Student: The target is the FAD assembly factor SdhE from Candidatus Pelagibacteraceae.

Target sequence: MNKLDAIKRKIKYRSEYRGIKEMDLLLGSFVKKYINIFDYNELLSLYEILEKDDDVIFKWYTGKKENINIPKNKVSDTLKKFKLK

Starting minibinder: SKEEEEALKKAEELLEKIKNDDSLSSEDKKQLIEFAEGLIKDMKNGKSSLSKSRLRYEFIQVLYKRMKNQ

The two are predicted to dock like this:
Amino acid sequence: MNKLDAIKRKIKYRSEYRGIKEMDLLLGSFVKKYINIFDYNELLSLYEILEKDDDVIFKWYTGKKENINIPKNKVSDTLKKFKLK
Amino acid sequence: SKEEEEALKKAEELLEKIKNDDSLSSEDKKQLIEFAEGLIKDMKNGKSSLSKSRLRYEFIQVLYKRMKNQ
């Protein structure tokens, strides 16, 4: 299994099994849309975000003024603008 | 517990508010209803702890406010 396939499998698993149904749907839908669009480095950036706790991602995604350690880059900007439809 | 009953009531009130909000698109309303109904069901079945339920409630509430302002 090459590195690209390996990181895609990790991303899919991490986005679907978070323990909060709403976060599963949000992150799962985002991953379904972008997993074959992002290059390897972008997928590494995505995985870094998915490693954060749901509370951290949630507070960041909703725009609260807390200092959240999610780096600003193309991937995180794309996720923050992503709307469930 | 009393706290669980209060949290459940809040979730039910949020569901009714969403159902009655004509400012939402049909798609946004459907999504919010699915989230709120899922939360209520999991709380009634004991599948969502109080702390997890409060986080899920806050998520739905913030998303609802966000969708209203679009």

All structures and binding changes here are computational predictions, not measurements.

What does F59I do in the binder's third helix?

Tutor: F59 rests against target E22, M23, L26 and F58. The replacement is predicted to strengthen binding greatly and is carried forward. I59 loses L26 but keeps the others, while binder Q31, L55 and I60 gain contact with target L25, D54 and E22, respectively. Binder E58 eases off target F58. The smaller, branched side chain probably lets its neighbors settle closer.

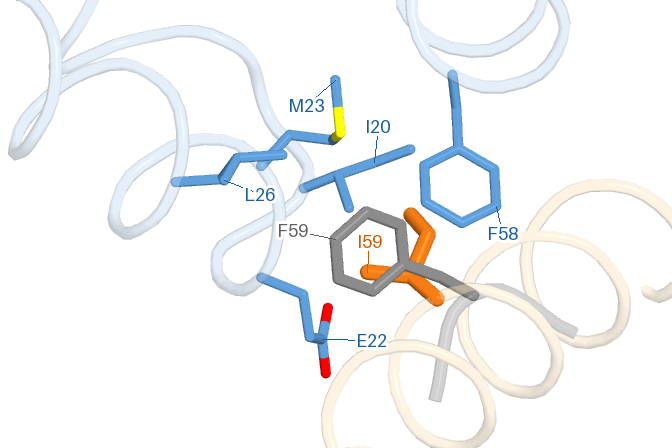
F59I near target I20, E22, M23, L26 and F58, with the old side chain gray, the new one orange and target residues blue. Only one of the repeated predictions is pictured each time, with dashes for its possible hydrogen bonds; only those that persist from model to model count as bonds in the text.

Student: What about L63I, a turn further along?

Tutor: Binder L63 lies against target L84. Predicted affinity is about unchanged, so leucine stays. I63 only grazes target E22 and L84, suggesting that snug packing here is not critical.

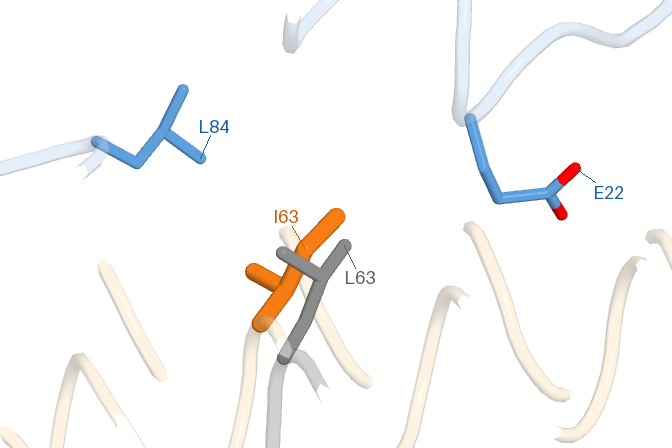
L63I beside target E22 and L84.

Student: And I59H?

Tutor: Binder I59 touches target E22, M23 and F58. With histidine, predicted affinity decreases sharply. No reliable bound arrangement emerges, so its contacts are unknown, but a polar ring may suit this largely nonpolar spot poorly.

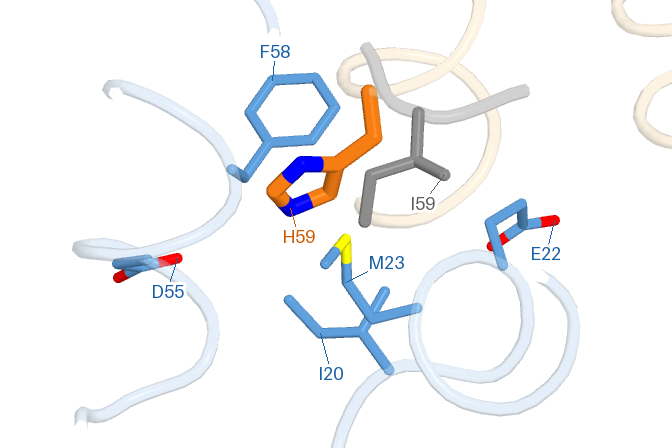
I59H with target I20, E22, M23, D55 and F58.

Student: What happens with G38M in the second helix?

Tutor: Binder G38 hardly reaches target K21. Methionine is predicted to be harmful. It does lie against K21, but binder L55 loses target D54, so the added bulk may disturb the fit elsewhere.

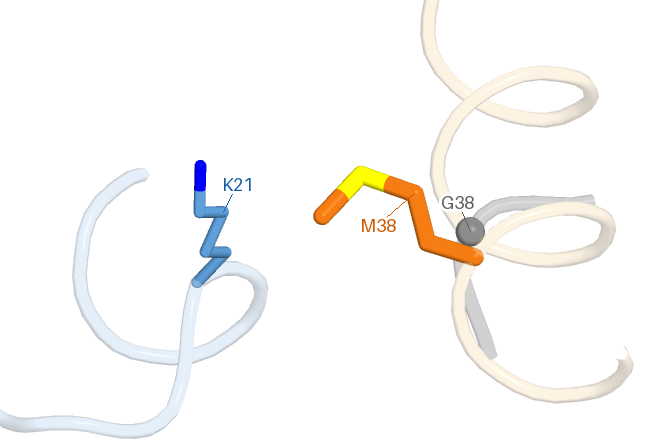
G38M next to target K21.

Student: How does M67Y+K68R fare, late in the third helix?

Tutor: Binder M67 touches target L84, while K68 has no lasting contact. Predicted affinity increases, making this the best design so far. Y67 lies against target K85, and R68 finds no steady partner. A ring along the lysine's carbon chain could explain the gain, though neither replacement is tested alone.

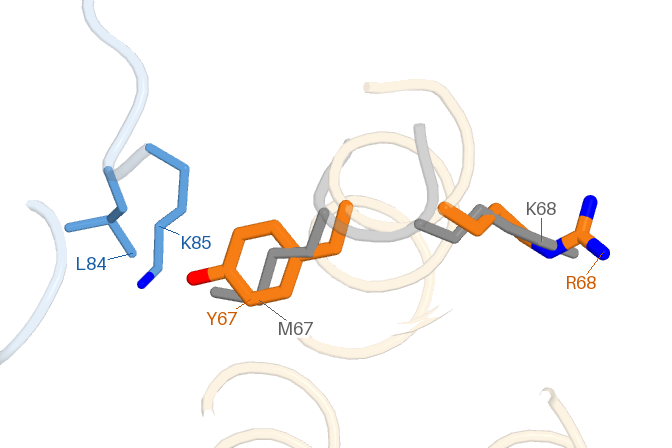
M67Y+K68R with target L84 and K85.

Student: And R66Q, next door?

Tutor: Binder R66 leans on target Y61 and hydrogen-bonds to it. Glutamine is predicted to be very helpful and is kept. It preserves that hydrogen bond, adds one to the backbone of target L84 and touches target K83. Binder Y67 gains target L84, although binder V62 loses target T62. The neutral amide can both donate and accept hydrogen bonds, which likely suits this spot near the target's lysines better than a positive charge.

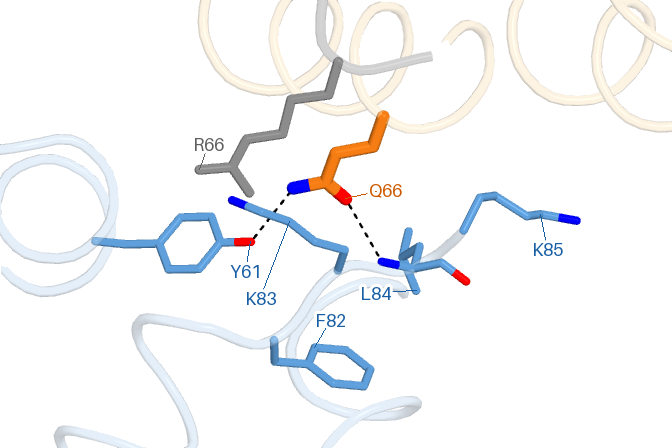
R66Q among target Y61, F82, K83, L84 and K85.

Student: What about E58Y+Q66Y, in the same helix?

Tutor: Binder E58 only brushes target F58, while Q66 links target Y61, K83 and L84. This variant is predicted to weaken binding severely. Neither tyrosine holds a steady contact. Losing the glutamine's hydrogen bonds is a plausible cause, but E58Y may contribute.

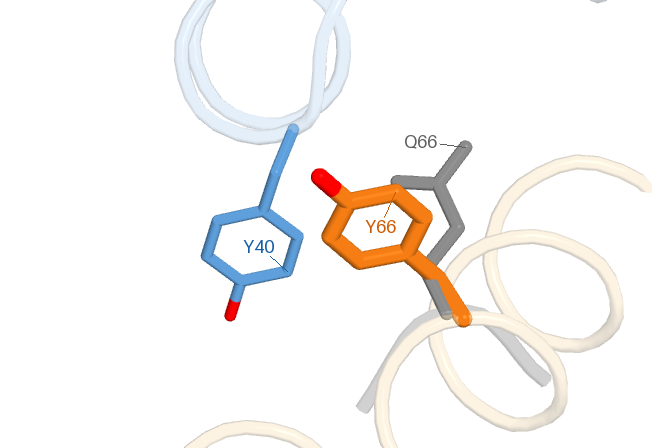
Q66Y with target Y40, the old binder overlaid on the new pose.

Student: What does I59Y do?

Tutor: Binder I59 sits against target E22, M23 and F58. Predicted affinity decreases steeply. Y59 hydrogen-bonds to the backbone of target E22 and reaches L26, Y61 and T62, but leaves M23. Binder K52 loses target G19 and I20, binder L55 trades target D54 for target K59, and binder R56 gains target F58. The large ring seems to win its contacts by unseating the start of the helix.

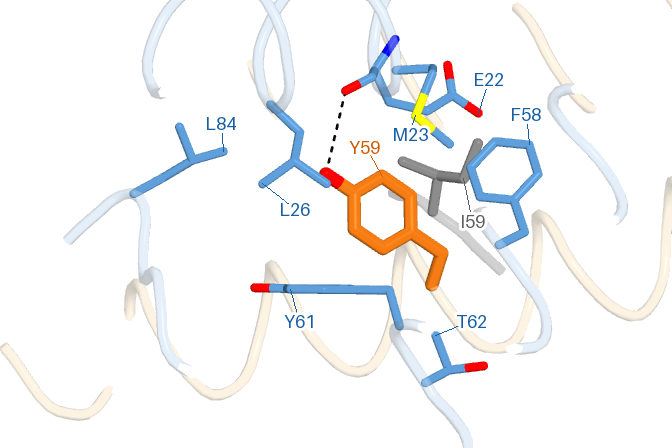
I59Y amid target E22, M23, L26, F58, Y61 and T62.

Student: And S48V+I59F?

Tutor: Binder S48, in a loop, has no stable partner, and I59 touches target E22, M23 and F58. The pair is predicted to be very harmful. V48 stays unengaged, while F59 exchanges target M23 for L26, Y61 and T62. Again, binder K52 loses target G19 and I20, and binder L55 loses target D54. The resemblance to I59Y points to the ring, though S48V is not ruled out.

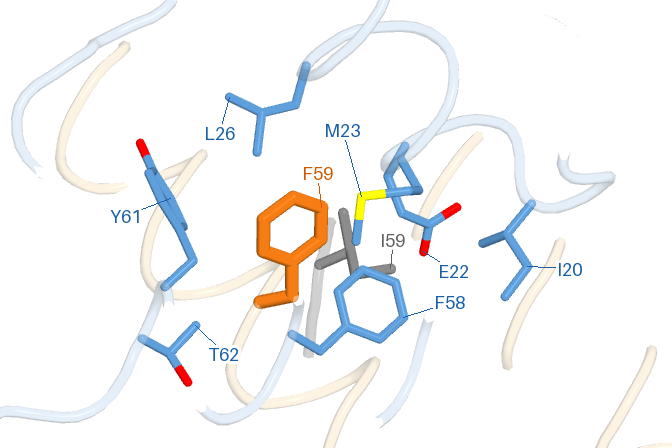
I59F with target I20, E22, M23, L26, F58, Y61 and T62.

Student: How about L55I, early in the third helix?

Tutor: Binder L55 spans target I20, D54, D55 and F58. The replacement is predicted to weaken binding. I55 retains only target D55. The two side chains are equal in size, so leucine's more distant branch point probably gives the better fit.

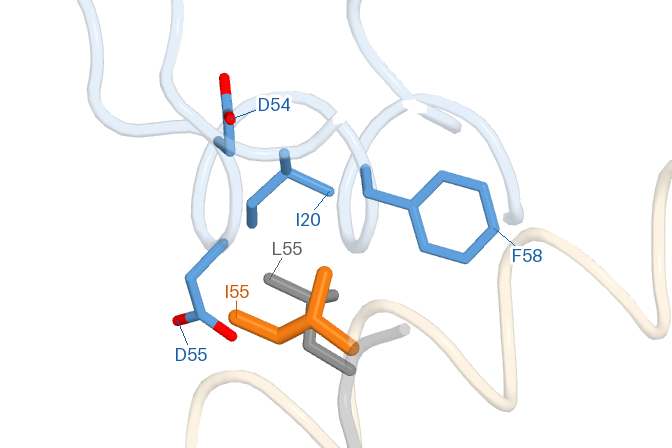
L55I near target I20, D54, D55 and F58.

Student: What comes of D28E+Y67R?

Tutor: Binder D28, in the second helix, forms a salt bridge with target K85, and Y67 covers target L84 and K85. Predicted affinity decreases. E28 scarcely meets K85, and R67 only skims target L25, L84 and K85. The lost salt bridge, the lost ring packing or a new positive charge near lysine could each be responsible.

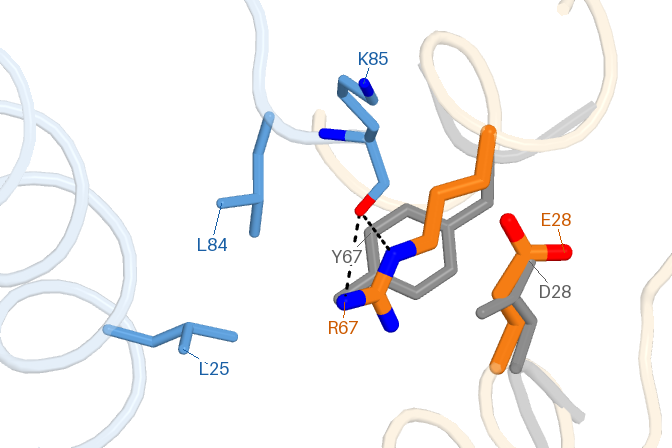
D28E+Y67R with target L25, L84 and K85.

Student: And E34D+S53A?

Tutor: These binder residues, in the second and third helices, make no persistent target contact. The variant is predicted to be harmless but no improvement, and is not kept. D34 and A53 are equally unengaged, which likely explains it.

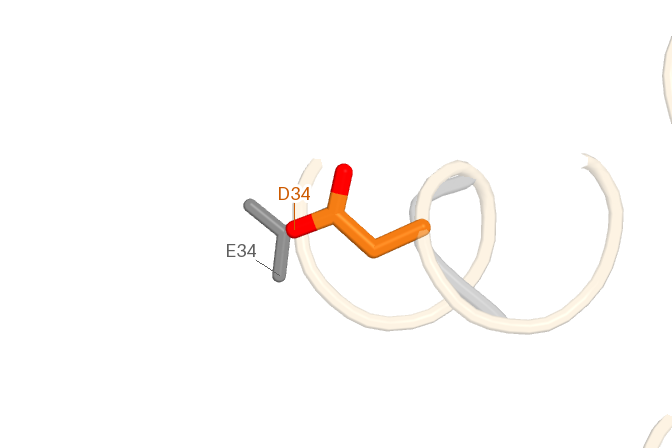
E34D, with no target residue near enough to draw.

Student: What does I60N do in the third helix?

Tutor: Binder I60 rests on target E22. Asparagine is predicted to weaken binding greatly. It holds no steady contact, and the binder shifts, bringing its A7, K10 and L14 to target Y17 and Y13. Binder D28 loses its salt bridge, and binder F35 leaves target K21 and E22. Isoleucine may brace the binder's own helices as well as the interface.

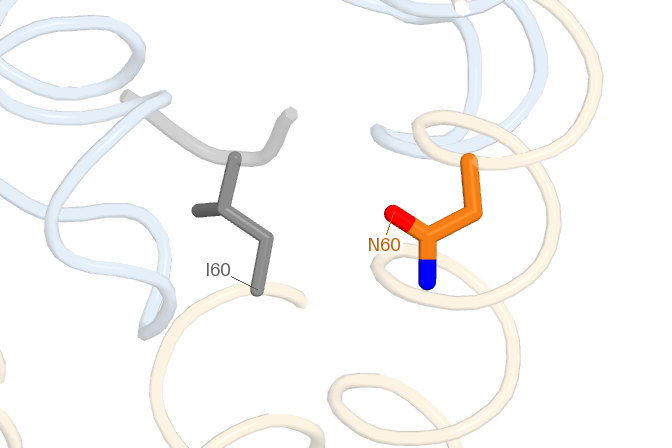
I60N, the old binder overlaid on the new pose, with no target residue near enough to draw.

Student: What about F35I in the second helix?

Tutor: Binder F35 lies across target K21, E22 and L25. Predicted affinity holds roughly level, and phenylalanine stays. I35 just brushes E22 and L25, and binder L55 loses target D54. A new salt bridge between binder D42 and target K21 may compensate.

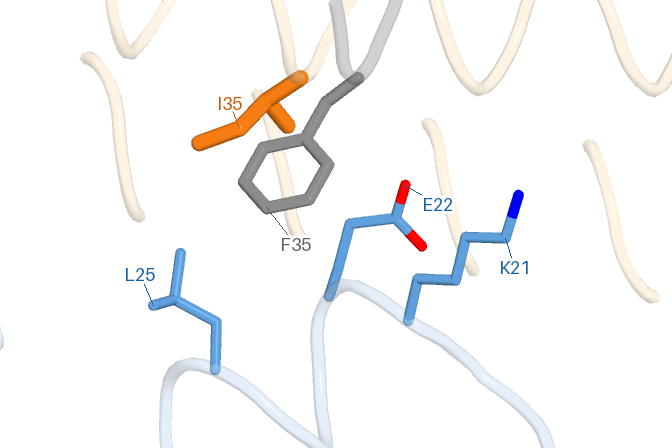
F35I beside target K21, E22 and L25.

Student: And I59T?

Tutor: Binder I59 meets target E22, M23 and F58. Threonine is predicted to be harmful. It keeps the same partners, and binder E58 gains target F58, so the contacts alone do not explain this. Threonine is branched like isoleucine, but its hydroxyl may be costly to bury.

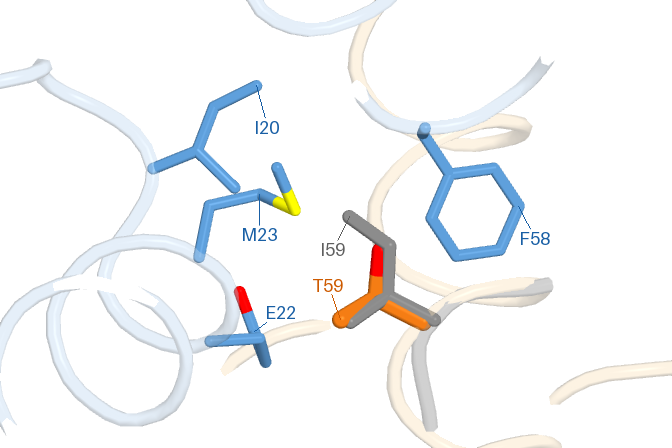
I59T with target I20, E22, M23 and F58.

Student: How does Q66N compare?

Tutor: Binder Q66 hydrogen-bonds to target Y61 and the L84 backbone, and touches K83. With asparagine, predicted affinity decreases. Only the K83 contact survives, presumably because the same amide on a shorter chain cannot reach its partners.

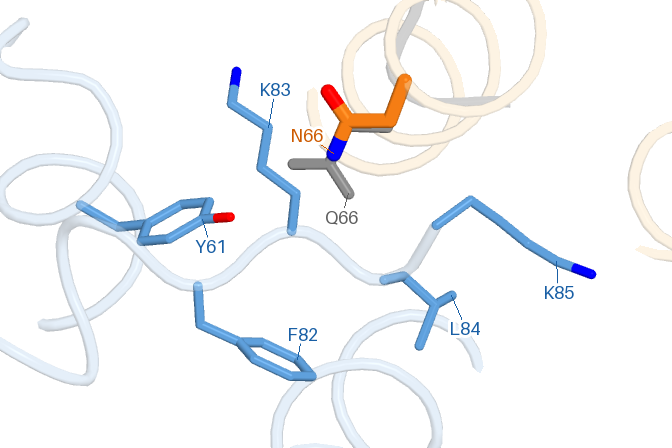
Q66N among target Y61, F82, K83, L84 and K85.

Student: What about F35Y+E58I?

Tutor: Binder F35 touches target K21, E22 and L25, while E58 grazes target F58. Together the replacements are predicted to weaken binding greatly. Y35 keeps the same partners and I58 settles against F58, so the contacts offer no explanation. Burying a hydroxyl or removing a charge might matter, but the effects cannot be separated.

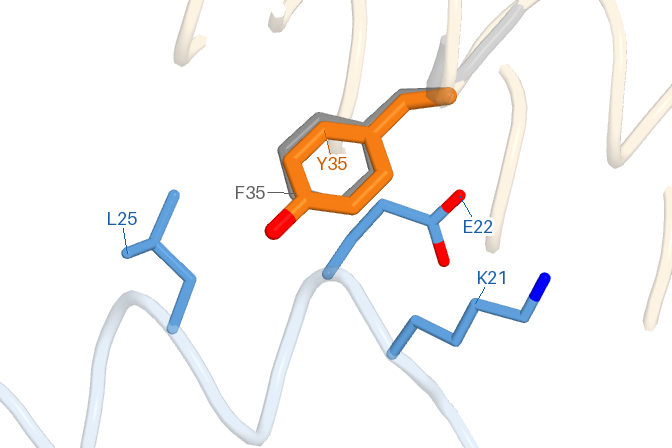
F35Y beside target K21, E22 and L25.

Student: Which design is best overall?

Tutor: The one carrying F59I+R66Q+M67Y+K68R. Its predicted affinity is far above that of the starting design, and its interface is modelled with confidence.

Final sequence: SKEEEEALKKAEELLEKIKNDDSLSSEDKKQLIEFAEGLIKDMKNGKSSLSKSRLRYEIIQVLYKQYRNQ

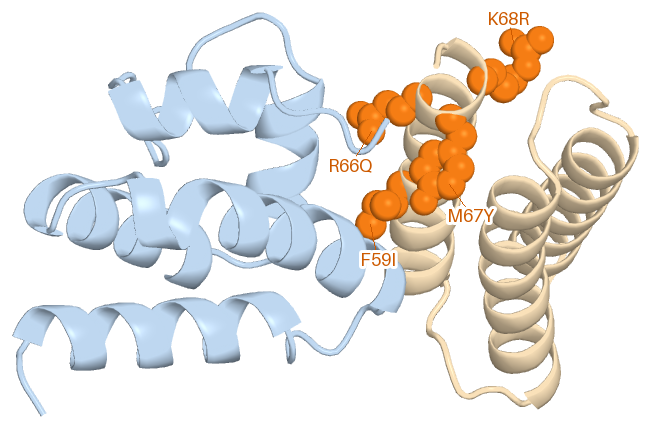
The final complex, with the target pale blue, the binder pale orange and side chains that differ from the start as orange spheres.

Student: So what does this target want from a binder?

Tutor: The predictions favor an interface carried by the binder's third helix. Position 59 does best with compact, nonpolar isoleucine against target E22, M23 and F58. Position 55 favors leucine, which reaches target I20, D54, D55 and F58. Position 60 prefers nonpolar isoleucine to asparagine, and position 66 favors glutamine, long enough to bridge target Y61 and the L84 backbone.

Binder Y67 and D28 appear useful around target K85, though the evidence comes from paired replacements. Binder K52 hydrogen-bonds to the backbone of target G19, and binder R56 forms a salt bridge with target E22, but neither is varied. Binder positions 35 and 63 tolerate isoleucine.

The predictions argue against rings or polar side chains at 59, a shorter amide or arginine at 66, methionine at 38, and the pairs E58Y+Q66Y and F35Y+E58I. They favor side chains that fit while leaving their neighbors seated over larger ones that simply touch more of the target.